# Nanobody mutations against ribosome-binding factor A

The target was ribosome-binding factor A: MSIKTKRIASLLMEEISDILQNEVNDSDIRFVTITDCKVDADLTLAQVYCTVLDESKKDKCLHDLNEAKGFIKTELAKRKLEIRRIPDLRFIYDESIEYASRIEKIISEINE

The starting nanobody, numbered sequentially rather than by an antibody scheme: QVQLVESGGGLVQAGDSLRLACAASGITGISIATGWFRQAPGKEREYIARILVSNRKAYYADSVKGRYTISRDNAKNTAYLQMNSLKPEDTANYYCAALLLVLEGGRYKYETYWGQGTQVTVSS

A model of the two together, with the target as the first chain:
């Protein structure tokens, strides 16, 4: 990802996390943790990786998130973010991490 | 192995404050988040709060927002729940949970660990 695409992905993670906490009435998805976001260069799709503290709610949360993705996209549009378009959203449960770069990023963020 | 031990529960009067602690030991991975849940008899387990380790951002359920504060001492691997203006409806068994990335078979896997709970009883 380019520097610009990395900034957009980080912005989307922050804004989506806030929307889930403050704008969603579904108690199952309010406490979802966004762990990563990958955005394509033309901003058509954002893959949003997530986990939940209570894994017994995993399937329900993932279902509810993807049912709510249109609402979440609308809320993102209301925030007047400085990006040329709001990408479509795909929520993906974050099962495991194989790529060393993701682990190094997570460790770096914890140590800041 | 990873163990979470809650402490600080007890019997208090309405309007009182109480501070819960969740001490983690045996950590064998990367801590991602710590959360608090509660369960009253005959009710489903309720999310209360969570805090992210990376940026210490905290999130709260509407039922406790403004009254409860979650915090974390990273050096002690301990999370705290400060509960103010307690009400009888806050009576419950309080559980902490920790989300970790644990190295297993060459991959980092998300795992949630749970404490045994600490009882909070608020009398009127």
């Amino acid at each position: 990802m380019s520097i610009k695409t990395k900034r957009i992905a980080s912005l989307l993670m922050e804004e989506i996390s806030d929307i889930l906490q403050n704008e969603v009435n579904d108690s199952d998805i309010r406490f979802v943790t966004i762990t990563d976001c990958k955005v394509d260069a033309d901003l058509t799709l954002a893959q949003v990786y997530c986990t939940v503290l209570d894994e017994s709610k995993k399937d329900k949360c993932l279902h509810d998130l993807n049912e709510a993705k249109g609402f979440i996209k609308t809320e993102l549009a209301k925030r007047k973010l400085e990006i040329r378009r709001i990408p479509d959203l795909r929520f993906i449960y974050d099962e495991s991490i194989e790529y060393a770069s993701r682990i190094e990023k997570i460790i770096s963020e914890i140590n800041e | 192995q990873v163990q979470l031990v809650e402490s600080g529960g007890g019997l208090v009067q309405a309007g009182d404050s109480l501070r819960l602690a969740c001490a983690a030991s045996g950590i064998t991975g990367i801590s991602i988040a710590t959360g608090w849940f509660r369960q009253a008899p005959g009710k489903e387990r309720e999310y209360i709060a969570r805090i992210l380790v990376s940026n210490r951002k905290a999130y709260y359920a509407d039922s406790v927002k403004g009254r409860y504060t979650i915090s974390r001492d990273n050096a002690k691997n301990t999370a705290y729940l400060q509960m103010n203006s307690l009400k009888p409806e806050d009576t419950a068994n309080y559980y902490c949970a920790a989300l970790l990335l644990v190295l297993e078979g060459g991959r980092y896997k998300y795992e949630t660990y749970w404490g045994q709970g600490t009882q909070v009883t608020v009398s009127s």

All structures and binding changes here were predicted by computer, and none was measured.

## 1. Ala33 to Glu

The binder's Ala33, in CDR1, only grazed target Leu53. Mutating it to Glu was predicted to be advantageous, and this variant became the parent. Glu33 hydrogen-bonded to target Thr33 and rested against Leu53, so the longer side chain probably reached a surface that alanine could not.

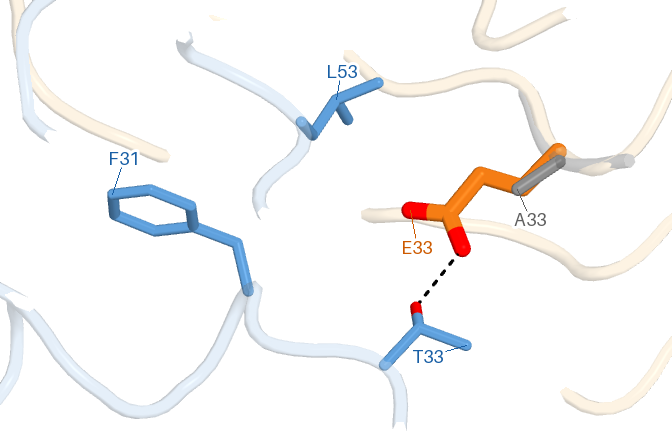
Ala33 (gray) to Glu (orange), with target Phe31, Thr33 and Leu53 in blue. Only one of the repeated predictions is pictured each time, with dashes for its possible hydrogen bonds; some don't hold up in repeat predictions, and the text doesn't count them.

## 2. Arg50 to Phe

In CDR2, Arg50 hydrogen-bonded to target Thr33 and the backbone of Arg30 and Val32, and lay against Phe31. Phe was predicted to be severely damaging, so the parent stayed. The variant could not be placed reliably on the target. A rigid ring may be a poor substitute for a flexible hydrogen-bond donor here.

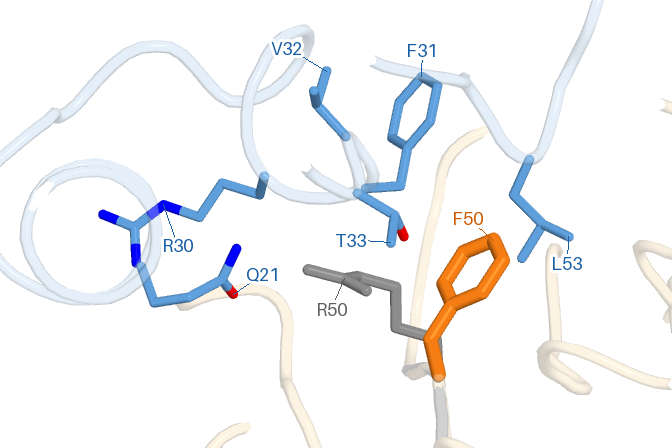
Arg50 to Phe, overlaid on the parent's pose, near target Arg30, Phe31, Val32 and Thr33.

## 3. Tyr108 to Ile

Tyr108 in CDR3 touched target Ile103 and shared a backbone hydrogen bond with Ile97. The mutation was predicted to be very damaging and was dropped. No trustworthy pose emerged, but a β-branched residue might have disturbed that backbone pairing.

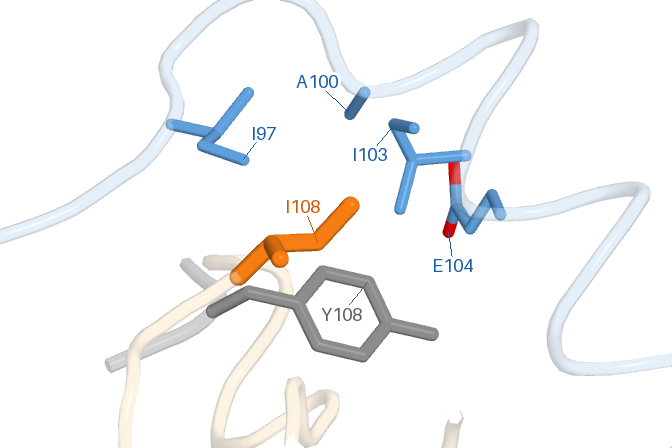
Tyr108 to Ile, with target Ile97 and Ile103.

## 4. Tyr59 to Arg

Tyr59, in CDR2, leaned on target Gln21. Arg was predicted to be advantageous and was carried forward. It kept that contact, added target Phe31, and hydrogen-bonded to the backbone of Ser17, Arg30 and Val32, while binder Arg50 lost its bonds to the latter two. A flexible donor probably suited this polar patch better than a stiff ring.

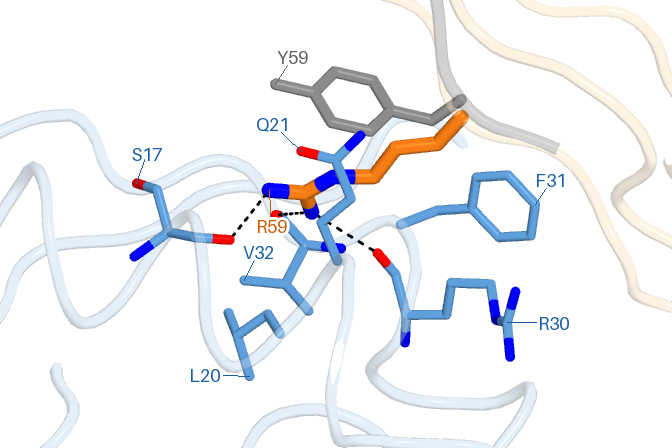
Tyr59 to Arg, among target Ser17, Gln21, Arg30, Phe31 and Val32.

## 5. Arg50 to Tyr and Thr112 to Asn

Arg50 now touched target Phe31, while Thr112 in CDR3 contacted and hydrogen-bonded to target Leu53 and Glu55. Together the mutations were predicted to be highly damaging, and neither was kept. Tyr50 still met Phe31, and Asn112 bonded to the target backbone at Val52 and Leu53. Elsewhere, binder Lys65 approached the like-charged target Arg30, and binder Arg59 lost its bond to Ser17. Those changes may have contributed, but neither mutation could be blamed alone.

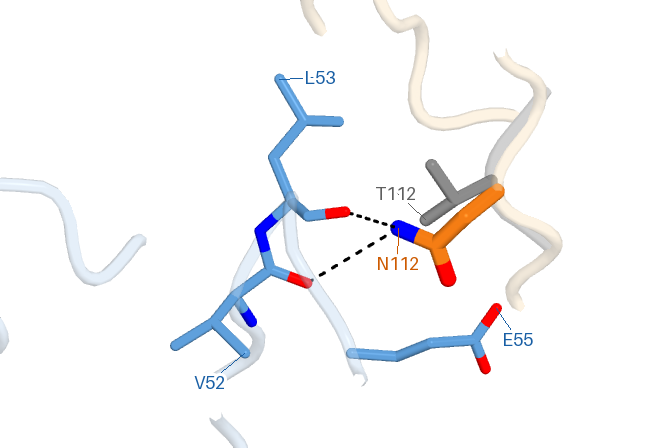
Thr112 to Asn, beside target Val52, Leu53 and Glu55.

## 6. Arg59 to Tyr and Tyr110 to Phe

Arg59 bonded to the target backbone, and Tyr110 in CDR3 sat against target Asp94 and Ile97. This pair was predicted to be strongly damaging and was discarded. Tyr59 made none of arginine's backbone bonds, and Phe110 touched target Thr35, Thr51 and Asp94. Undoing variant 4 probably explained at least part of the loss.

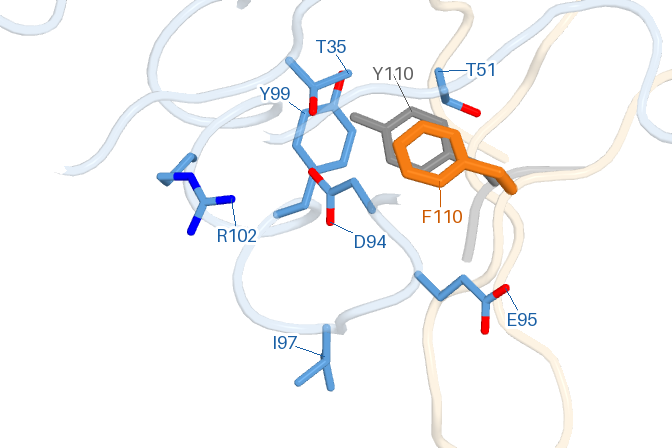
Tyr110 to Phe, with target Thr35, Thr51, Asp94 and Ile97.

## 7. Arg59 to Lys

The parent's Arg59 bonded to the backbone of target Ser17, Arg30 and Val32. Lys was predicted to be tolerated, with no real change, so Arg stayed. Lysine reproduced those bonds and added one to the Ser17 side chain, suggesting that another long, positive donor could do the same job.

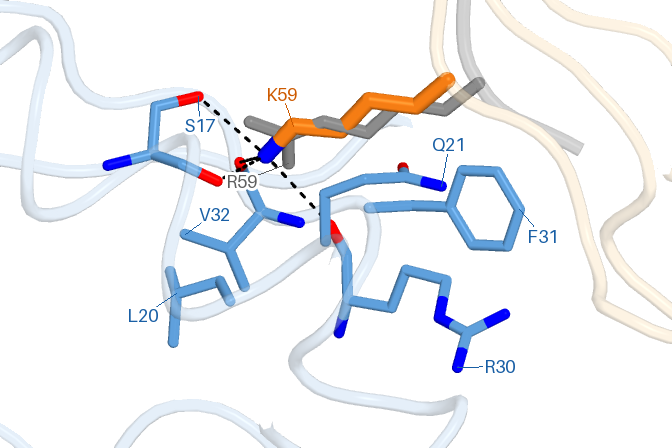
Arg59 to Lys, near target Ser17, Arg30 and Val32.

## 8. Lys57 to Ser and Leu101 to Phe

Lys57 in CDR2 brushed target Gln21, and Leu101 in CDR3 lay against target Ile97 and Ile106. Predicted to be severely damaging, the combination was not retained. Ser57 still only brushed Gln21, Phe101 met target Ile103 and Ile106, and binder Tyr110 lost contact with Ile97. The larger ring may have upset local packing, although its effect was not separated from the serine's.

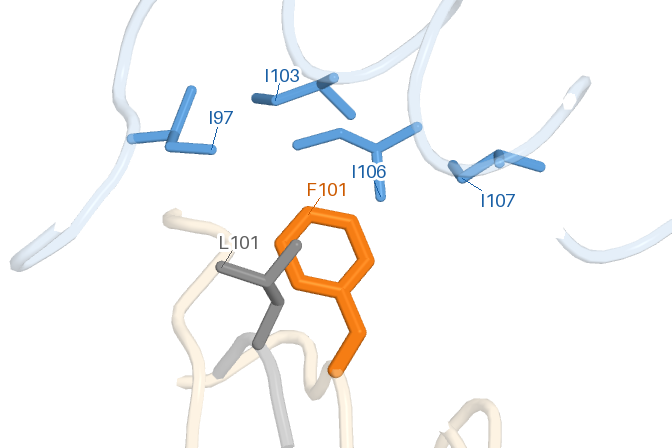
Leu101 to Phe, among target Ile97, Ile103 and Ile106.

## 9. Ile30 to Val and Arg59 to Pro

Ile30 in CDR1 touched target Ile107, and Arg59 bonded to the target backbone. The prediction was that these mutations were very damaging, and the parent stood. There was no dependable pose to inspect. Proline cannot donate hydrogen bonds and may have distorted the binder's strand, but Val30 could also have contributed.

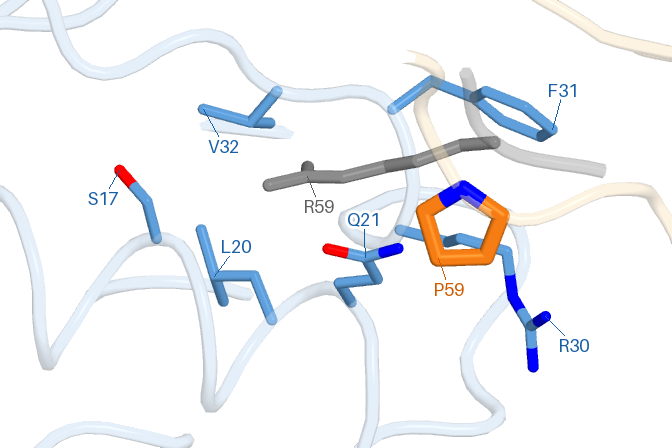
Arg59 to Pro, overlaid on the parent's pose, with target Gln21, Arg30 and Phe31.

## 10. Arg59 to Asn

Besides bonding to backbone, Arg59 rested on target Gln21 and Phe31. Asn was predicted to be tolerated, about level with the parent, which was retained. It kept both contacts and hydrogen-bonded to Gln21 instead of the backbone. Apparently a neutral donor could serve, and positive charge was not essential.

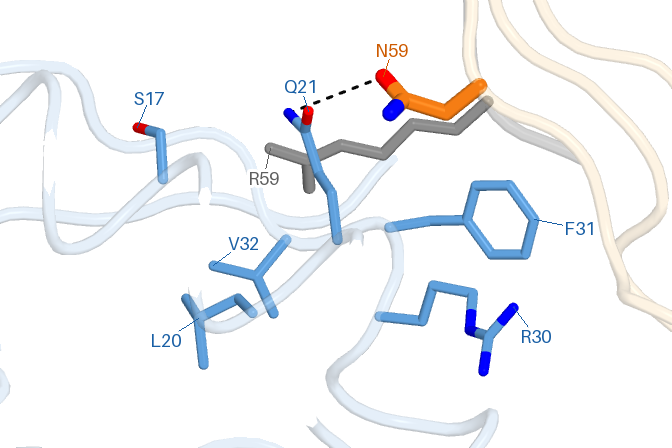
Arg59 to Asn, beside target Gln21 and Phe31.

## 11. Ala98 to Leu and Glu111 to His

In CDR3, Ala98 scarcely reached target Leu53, and Glu111 sat near the like-charged target Glu55. The pair was predicted to be tolerated but neutral, and was not adopted. Leu98 remained marginal and His111 had no stable target contact, so both positions seemed peripheral.

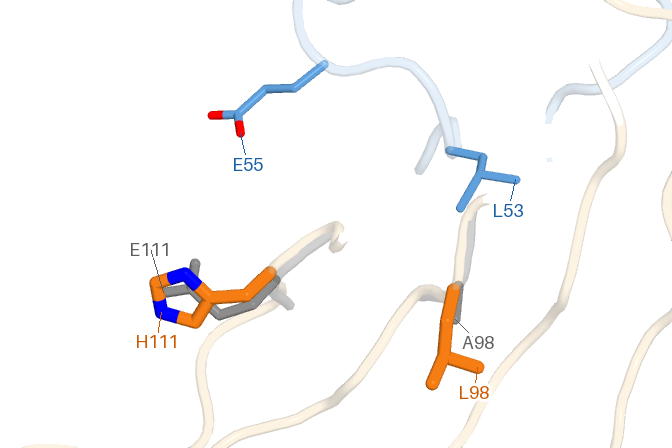
Ala98 to Leu and Glu111 to His, with target Leu53 and Glu55.

## 12. Leu99 to Asn

Leu99 in CDR3 made only glancing contact with target Thr51 and Leu53. Asn was predicted to be highly damaging, so Leu stayed. Asn99 settled against Leu53, and binder Tyr110 gained contact with Thr51, which did not explain the loss. Perhaps leucine supported the shape of CDR3.

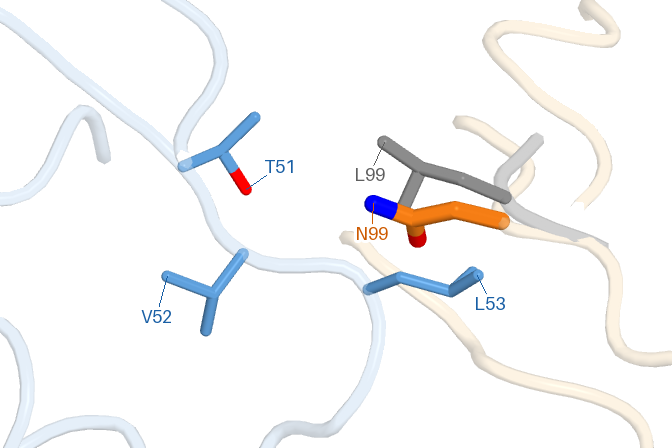
Leu99 to Asn, near target Thr51, Val52 and Leu53.

## 13. Glu33 to Asp

The binder's Glu33 hydrogen-bonded to target Thr33. Shortening it to Asp was predicted to be damaging, and Glu was kept. Asp33 retained the bond and also pressed against Thr33, so the contacts offered no clear cause. Glutamate's extra length may have allowed better geometry.

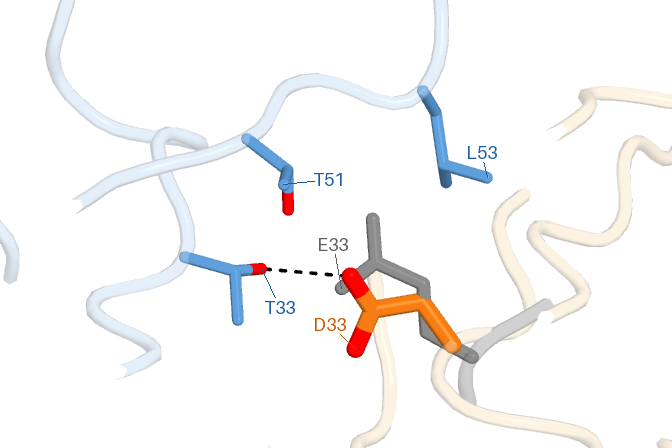
Glu33 to Asp, with target Thr33, Thr51 and Leu53.

## 14. Arg59 to Asp

Arg59 donated hydrogen bonds to the backbone of target Ser17, Arg30 and Val32. Reversing its charge was predicted to be damaging, leaving the parent unchanged. Asp59 formed a salt bridge with target Arg30 but lost the backbone bonds. Since the similarly sized Asn was tolerated, the likely problem was a negative group with no donor near backbone carbonyls.

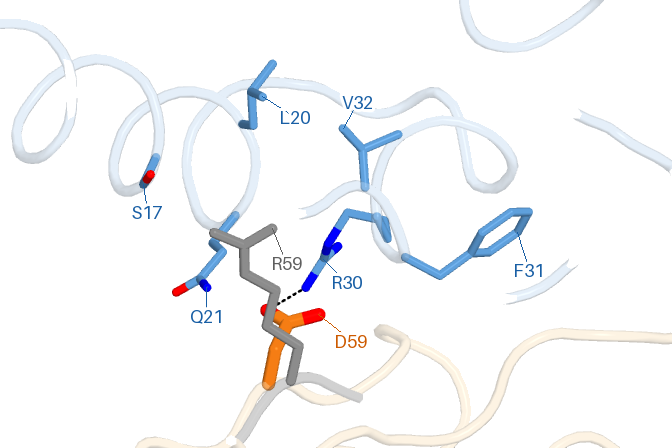
Arg59 to Asp, among target Ser17, Gln21, Arg30 and Val32.

## 15. Leu101 to Arg and Thr112 to Lys

Leu101 touched target Ile97 and Ile106, while Thr112 engaged target Leu53 and Glu55. This variant was predicted to be advantageous and became the parent. The pose shifted, and binder Ile30 and Ser54 left target Ile107 and Ile110. Arg101 had no steady partner. Lys112 formed a salt bridge with target Glu55, hydrogen-bonded to Thr51, Tyr93 and the Val52 backbone, and lay along Leu53 and Ile97. That network plausibly helped, although neither mutation was tested alone.

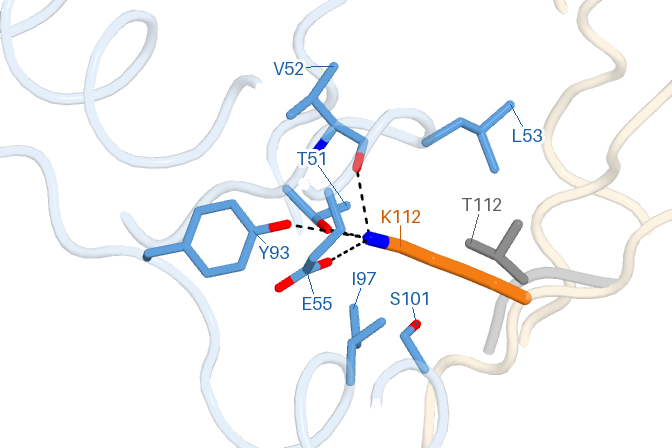
Thr112 to Lys, with the previous binder overlaid on the new pose, near target Thr51, Val52, Glu55 and Tyr93.

## 16. Leu52 to Tyr

Leu52 in CDR2 rested on target Gln21. Tyr was predicted to be tolerated without clear gain, so Leu remained. Tyr52 added hydrogen bonds to target Thr33 and the Val32 backbone, while binder Lys57 lost its packing against Gln21. The new bonds may only have repaid the cost of taking the hydroxyl out of water.

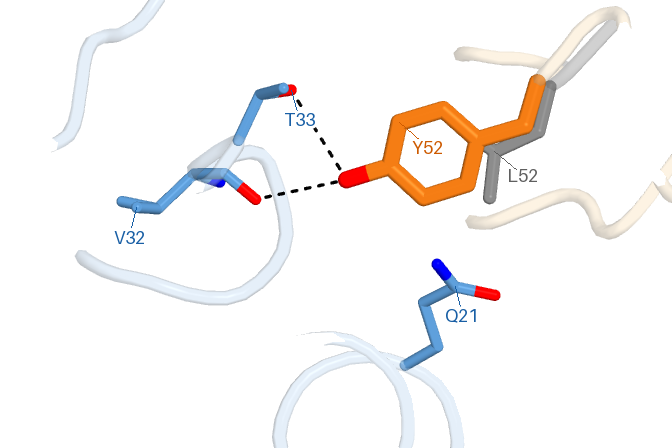
Leu52 to Tyr, beside target Gln21, Val32 and Thr33.

## 17. Tyr110 to Phe and Glu111 to His

Tyr110 touched target Thr35 and Ile97 and bonded to the Thr35 backbone, whereas Glu111 had no stable partner. The pair was predicted to be tolerated, leaving binding about unchanged, and was not kept. Phe110 retained the packing, lost the Thr35 bond and paired its backbone with target Glu98, which His111 also touched. These changes may have balanced out.

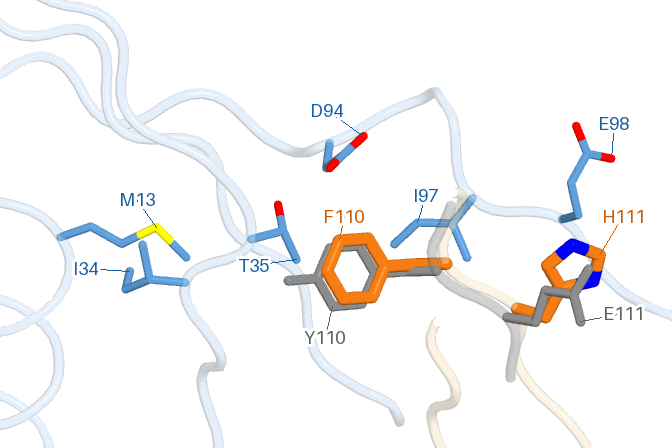
Tyr110 to Phe and Glu111 to His, with target Thr35, Ile97 and Glu98.

## 18. Tyr110 to Phe

Here only Tyr110, lying against target Thr35 and Ile97, was mutated. Phe was predicted to be tolerated, with essentially no change, and the parent stayed. Its ring remained on Thr35 and its backbone bonded to Ile97, suggesting that the hydroxyl was dispensable in this pose.

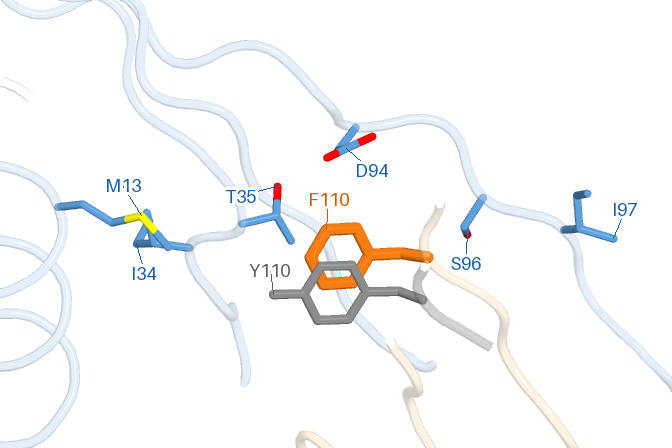
Tyr110 to Phe, near target Thr35, Asp94 and Ile97.

## The best design and what the predictions favored

The best design was variant 15: QVQLVESGGGLVQAGDSLRLACAASGITGISIETGWFRQAPGKEREYIARILVSNRKARYADSVKGRYTISRDNAKNTAYLQMNSLKPEDTANYYCAALLRVLEGGRYKYEKYWGQGTQVTVSS

It carried Ala33 to Glu, Tyr59 to Arg, Leu101 to Arg and Thr112 to Lys. It was predicted to bind far better than the start, with moderate confidence in the modelled interface.

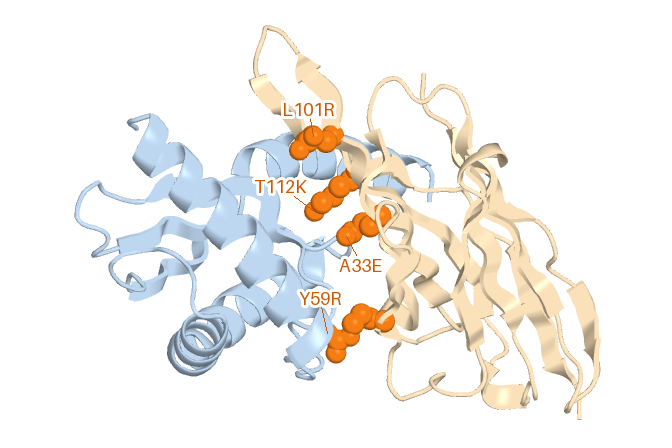
The final complex, with the target pale blue, the binder pale orange and the mutated side chains as orange spheres.

The predictions favored a binder that covered target Phe31 and Leu53, using Phe37, Tyr47 and Arg50, and surrounded them with polar contacts. Binder Arg45 and Asp62 formed salt bridges with target Asp54 and Arg30, respectively, though neither was varied.

At binder position 33, the preference was for Glu, reaching target Thr33, over Ala or Asp. Position 59 favored a nitrogen-bearing donor, whether Arg, Lys or Asn. Its exact partners were less certain, since in the final model Arg59 bonded to target Asn25 and the backbone of Leu20, Gln21 and Val24. In CDR3, the predictions favored Lys112 near target Glu55, in company with Arg101, and accepted either Tyr or Phe at 110 in the final pose.

The binder mutations to avoid, on these predictions, were Phe at 50, Asp or Tyr at 59, Asn at 99 and, at least in the earlier pose, Ile at 108. Tyr50, Pro59 and Phe101 were also suspect, but each appeared only alongside a second mutation.